The target is a gas vesicle protein from Streptomycetaceae: MYLIHAQFRAPSEGCALPVDAAHRVLALARSGEGVEHVTAHPYAQPHPVLGLFLLASSLHEAEGRAAGVCRRLLREHRDMSGWALLKAEVPLLAPLGHGPLGPPGTPSTPRDLRRE

The starting nanobody, numbered sequentially along its chain: QVQLVESGGGLVQPGGSLRLSCVASGFTFSSSDILIMGWFRQAPGKEREGLSRIIIYPEEGTSYSDSVKGRFTISRDNAKNTVYLQMNSLKPEDTAVYYCARLLVRIRGHGEEVYWGQGTQVTVSS

All structures and binding effects described here are predicted, not measured.

## p.Gly111Arg and p.Val114Tyr

In the binder's CDR3, Gly111 grazes target Phe53 and Val114 has no lasting partner. Is this mutant predicted to bind more tightly than the start? Yes, and it becomes the current lead.

The pose shifts. Arg111 only grazes Phe53, but Tyr114 lies against target His41, Pro95, Leu96 and Pro110 and forms a backbone hydrogen bond with Ser108. Burying the ring may help, though this pair cannot establish that.

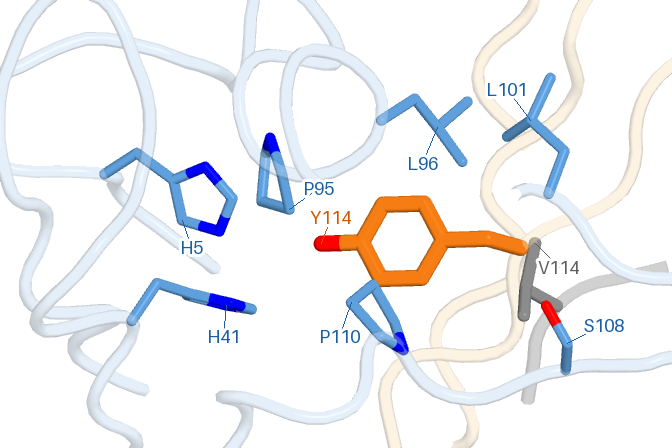
p.Val114Tyr, old side chain gray and new orange, with target residues including His41, Pro95 and Pro110 in blue. These views use one predicted model apiece and draw its polar contacts as dashes; the text goes by what most predictions agree on, which may be fewer bonds.

## p.Ile34Met and p.Tyr115Trp

CDR1's Ile34 touches target Tyr2, and CDR3's Tyr115 touches target Thr106 and Pro107. Good or bad for binding? Good, by prediction, and both mutations are kept.

Flexible Met34 also reaches target Leu3 and Val90, while Trp115 adds packing and a hydrogen bond to the backbone of target Gly105. Either could explain the gain.

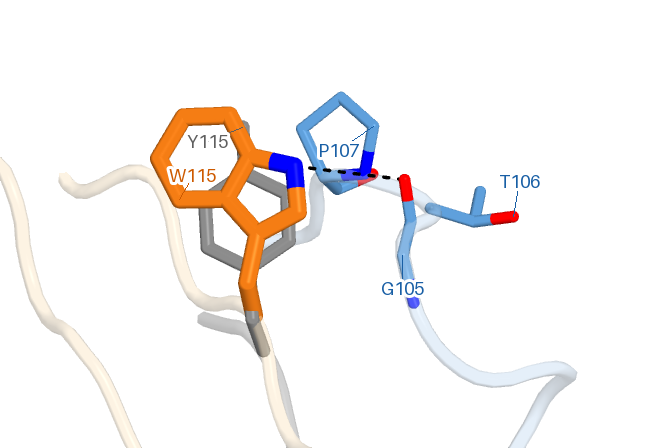
p.Tyr115Trp with target Gly105, Thr106 and Pro107.

## p.Met34Ile and p.Glu113Asp

Met34 spans target Tyr2, Leu3 and Val90; CDR3's Glu113 skims target Pro107 and Ser108. Would you expect a gain or a loss? The prediction suggests a loss.

Ile34 only brushes the target's N-terminus, and Asp113 remains peripheral. Isoleucine's shorter reach is plausibly costly, but aspartate may contribute.

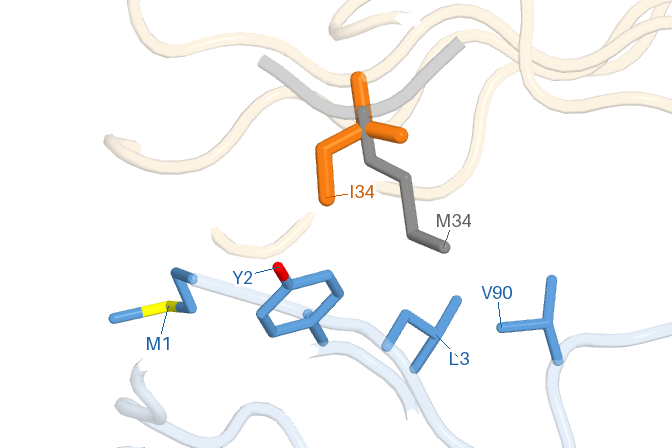
p.Met34Ile with target Met1, Tyr2, Leu3 and Val90.

## p.Glu113Ser

Glu113, only lightly touching target Pro107 and Ser108, now changes alone. Is modelled binding tighter than the current lead's? No, it is weaker.

Ser113 grazes target Thr109 and Asp112, and binder Tyr114 loses target Pro110. Such faint direct contacts explain little, so the effect may be indirect.

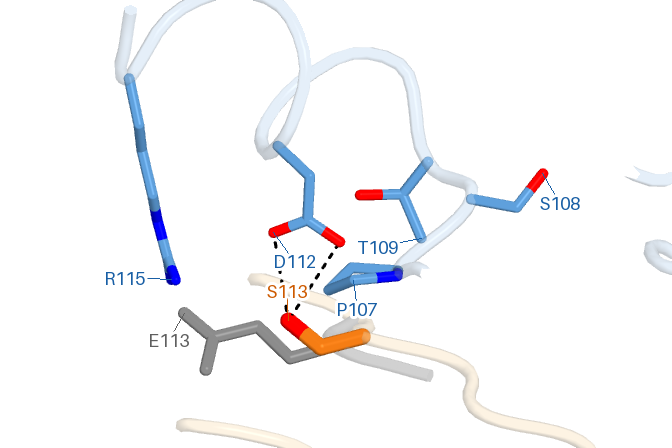
p.Glu113Ser with target Pro107, Ser108, Thr109 and Asp112.

## p.Val105Ile

CDR3's Val105 rests against target Leu3 and Phe53. Is an extra carbon good or bad for binding? Bad, as computed.

Ile105 keeps the same partners, so the contacts offer no clear cause. Perhaps valine already fills this hydrophobic space.

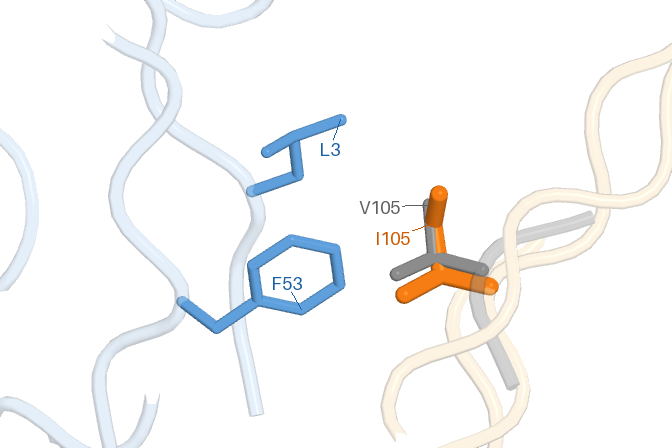
p.Val105Ile with target Leu3 and Phe53.

## p.Leu103Ile

CDR3's Leu103 leans on target Leu93. A gain or a loss, in your view? Seemingly neither: predicted binding is about the same, and the current lead stays.

Ile103 meets target Leu92 instead, probably exchanging one hydrophobic contact for a comparable one.

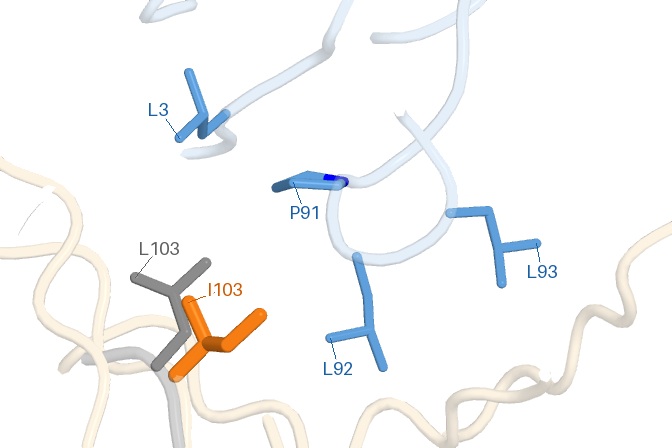
p.Leu103Ile with target Pro91, Leu92 and Leu93.

## p.Arg53Ala

CDR2's Arg53 lies along target Val90 and Leu92, hydrogen-bonding to Val90's backbone. Does the mutant bind more tightly? No, it is predicted to bind about as tightly, and is not kept.

Ala53 hardly reaches that stretch, but binder Ser63 now bonds to the same backbone, which may compensate.

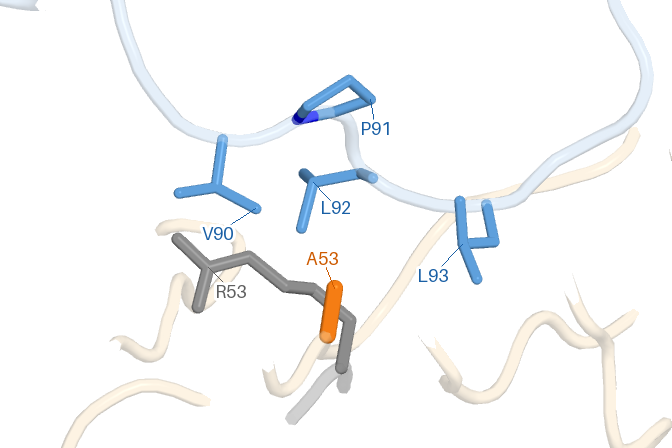
p.Arg53Ala with target Val90 through Leu93.

## p.Glu59Arg and p.His110Phe

CDR2's Glu59 hydrogen-bonds to target Tyr2 and the Leu59 backbone; CDR3's His110 touches target His37 and Phe53. Good or bad for binding? Neither, in the prediction, so the current lead stands.

Arg59 holds no stable contact, while Phe110 adds target Met1 and Glu36. A loss and a gain may be cancelling.

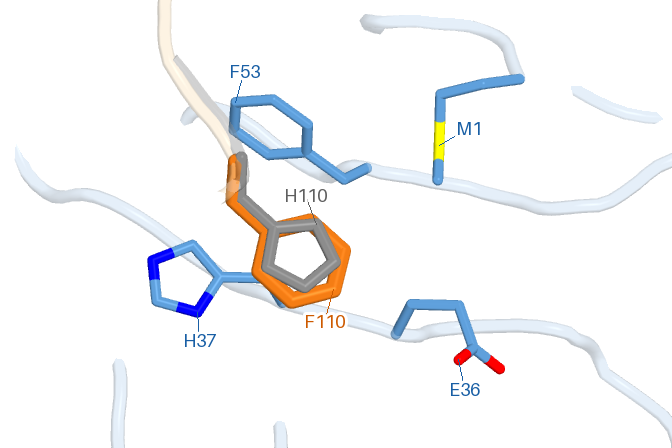
p.His110Phe with target Met1, Glu36, His37 and Phe53.

## p.Met34Trp and p.His110Leu

Met34 covers target Tyr2, Leu3 and Val90, and His110 meets target His37 and Phe53. Would you call this a gain or a loss? Seemingly a loss in computed binding.

Trp34 trades Val90 for target Pro91, Leu110 adds target Met1, and binder Ile36 loses Val90. The bulky indole may disturb nearby packing, though neither mutation is tested alone.

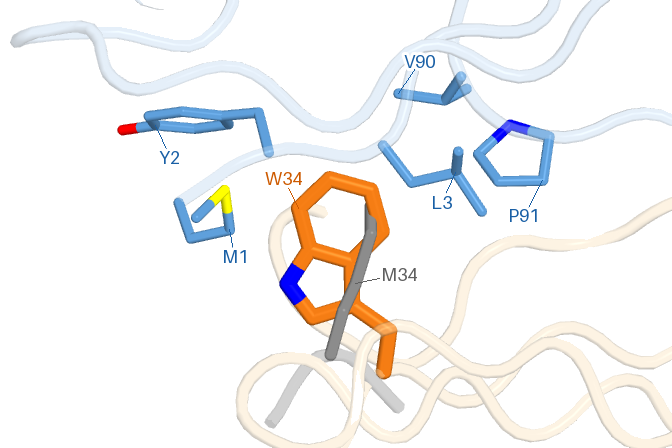
p.Met34Trp with target Tyr2, Leu3, Val90 and Pro91.

## p.Glu112Ala

CDR3's Glu112 sits against target Leu3 and Pro110. Does trimming it tighten predicted binding? No, binding stays about level, and glutamate is retained.

Ala112 makes only glancing contacts, suggesting that the acidic side chain contributes little overall.

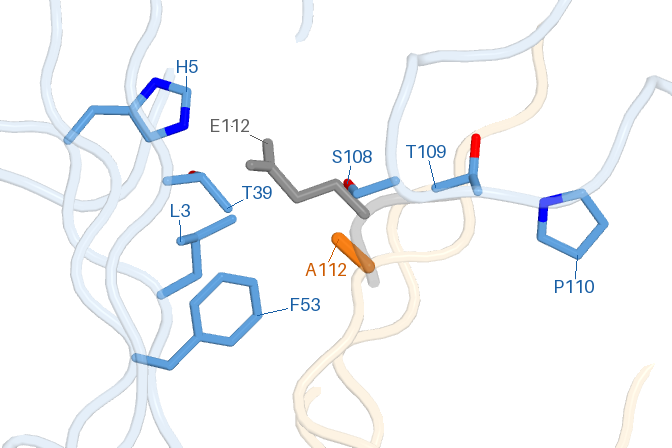
p.Glu112Ala with target Leu3, Phe53 and Pro110.

## p.Tyr114Val

Tyr114 now contacts target Leu93 and Pro110, with its backbone bonded to Ser108. Is returning to valine good or bad for binding? Bad, as modelled.

The backbone bond survives, but the ring's packing disappears. This isolates a benefit from tyrosine, probably its broad surface against the target's proline-rich loop.

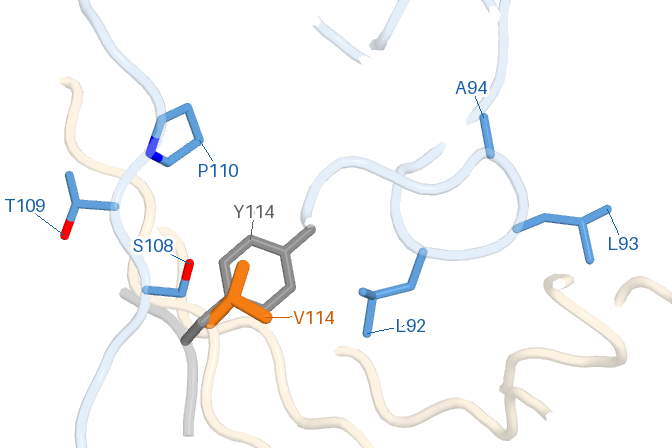
p.Tyr114Val with target Leu93, Ser108 and Pro110.

## p.Ala101Val and p.Val105Trp

In CDR3, Ala101 touches target Leu93, and Val105 touches target Leu3 and Phe53. Is enlarging both a gain or a loss? Apparently a loss in predicted binding.

Val101 keeps Leu93, while Trp105 swaps Leu3 for target Met1. Crowding at 105 would fit the isoleucine result, but Val101 may share responsibility.

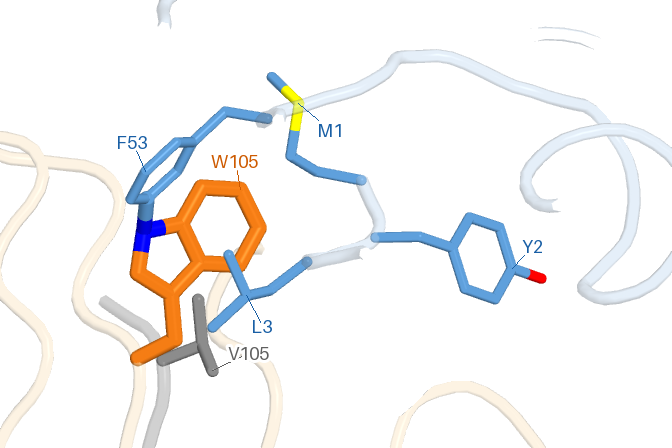
p.Val105Trp with target Met1, Leu3 and Phe53.

## p.Pro58Met and p.Glu112Asn

CDR2's Pro58 rests on target Tyr2, and Glu112 on target Leu3 and Pro110. Is this mutant expected to bind more tightly than the current lead? No, far less tightly.

The binder cannot be placed reliably, leaving no contacts to interpret. Since position 112 tolerates alanine, losing proline's rigidity is a reasonable but unproven suspect.

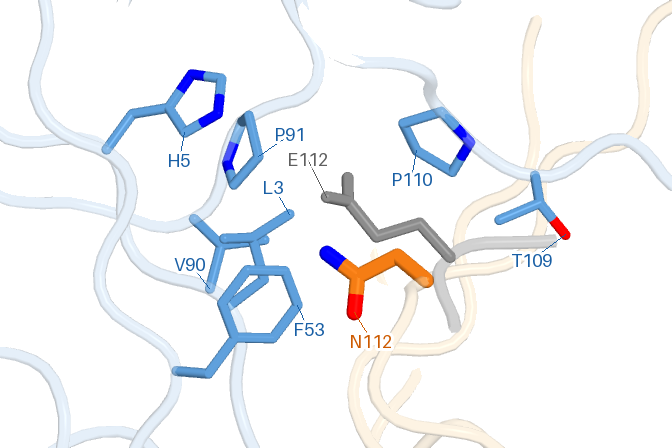
p.Glu112Asn with target Leu3, His5, Phe53 and Pro110.

## p.Glu59Arg

Glu59 contacts target Ser58 and hydrogen-bonds to target Tyr2 and the Leu59 backbone. Is arginine on its own good or bad for binding? Very bad, by prediction.

Arg59 finds no lasting partner and the pose shifts, plausibly because arginine cannot accept hydrogen bonds as a carboxylate does. Phe110 apparently offsets this cost in the earlier pair.

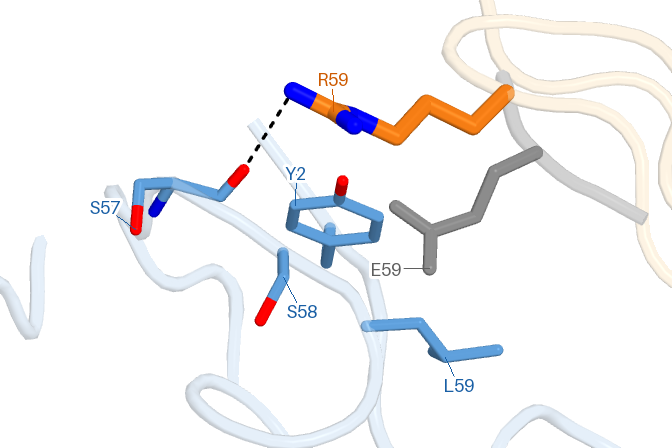
p.Glu59Arg with target Tyr2, Ser58 and Leu59.

## p.Ile107Arg

CDR3's Ile107 touches target Met1. Would you expect a gain or a loss? The prediction points to a gain, and this mutant becomes the current lead.

Arg107 keeps Met1, adds target Leu55 and forms a salt bridge with target Glu36, to which binder His110 now hydrogen-bonds. Arginine's long stem likely preserves packing while its tip supplies a complementary charge.

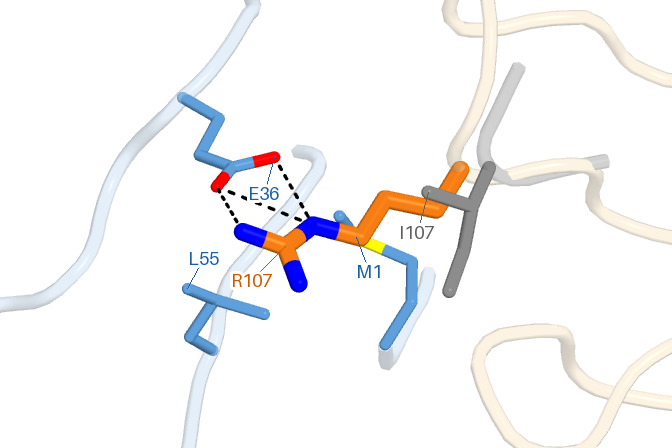
p.Ile107Arg with target Met1, Glu36 and Leu55.

## p.Met34Val and p.Pro58Lys

Met34 and Pro58 both press against target Tyr2, with Met34 also reaching Leu3 and Val90. Is computed binding tighter after these mutations? No, it is far weaker.

Both replacements merely brush Tyr2, and binder Glu59 loses its hydrogen bonds. The whole cluster around Tyr2 seems to loosen, though each mutation's share is unknown.

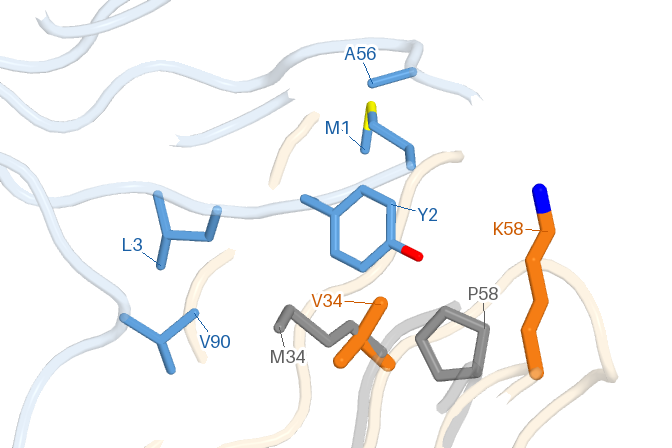
p.Met34Val and p.Pro58Lys with target Met1, Tyr2, Leu3 and Val90.

## p.Arg53Tyr and p.Leu103Val

Arg53 contacts target Val90 and Leu92, and Leu103 contacts target Leu93. Good or bad for binding? Bad, as modelled.

Tyr53 keeps arginine's partners and Val103 moves to Leu92. The pose shifts, and binder framework residue Phe40 loses target Ala94 and Pro95, which may account for the decline.

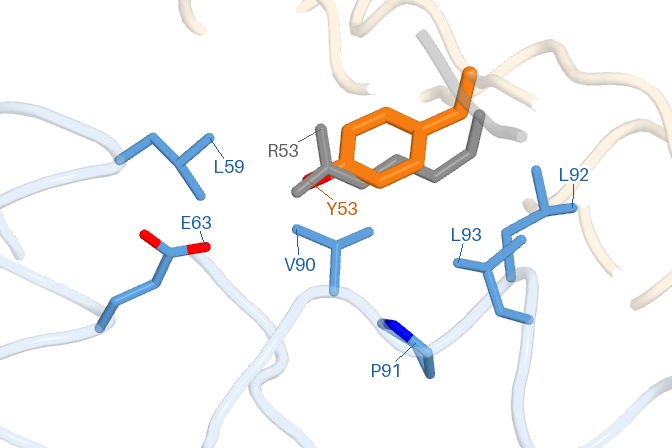
p.Arg53Tyr with target Val90, Leu92 and Leu93.

## p.Gly38Asp and p.Arg102Tyr

CDR1's Gly38 and CDR3's Arg102 both skim target Leu93. A gain or a loss, would you say? Seemingly a loss in predicted binding.

Asp38 contacts Leu93 and hydrogen-bonds to its backbone, Tyr102 stays marginal, and binder Phe40 loses Leu93. Burying a charge beside leucine may cost more than the bond repays, although Tyr102 could also matter.

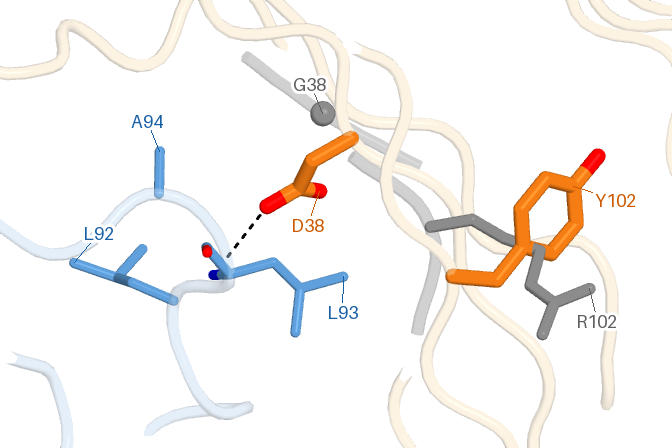
p.Gly38Asp and p.Arg102Tyr with target Leu92, Leu93 and Ala94.

## What the predictions favor

The best design carries p.Ile34Met, p.Ile107Arg, p.Gly111Arg, p.Val114Tyr and p.Tyr115Trp. It is predicted to bind far better than the start, with a confidently modelled interface.

Its sequence is: QVQLVESGGGLVQPGGSLRLSCVASGFTFSSSDMLIMGWFRQAPGKEREGLSRIIIYPEEGTSYSDSVKGRFTISRDNAKNTVYLQMNSLKPEDTAVYYCARLLVRRRGHREEYWWGQGTQVTVSS

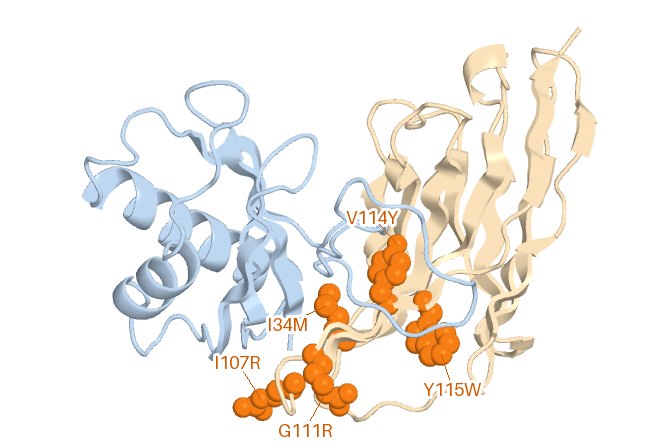
The final complex, with the target pale blue, the binder pale orange and side chains that differ from the start as orange spheres.

The predictions favor a binder that holds both the target's N-terminal strand and its proline-rich loop. Around target Tyr2, that means flexible, hydrophobic Met34, compact Pro58 and hydrogen-bond-accepting Glu59, although the first two are only tested in pairs. Small, nonpolar Val105 suits target Leu3 and Phe53, and long, positive Arg107 suits target Glu36. Along the loop, aromatic Tyr114 joins binder Ile36, Phe40, Leu103 and Trp116 in covering a hydrophobic stretch that includes target Val90, Leu93 and Pro95.

Alanine at binder position 53 or 112, or isoleucine at 103, changes little. The predictions disfavor enlarging Val105, shortening Glu113, removing Tyr114's ring and reversing Glu59's charge on its own. Paired mutations also caution against replacing Met34 or Pro58, or placing an acid beside target Leu93.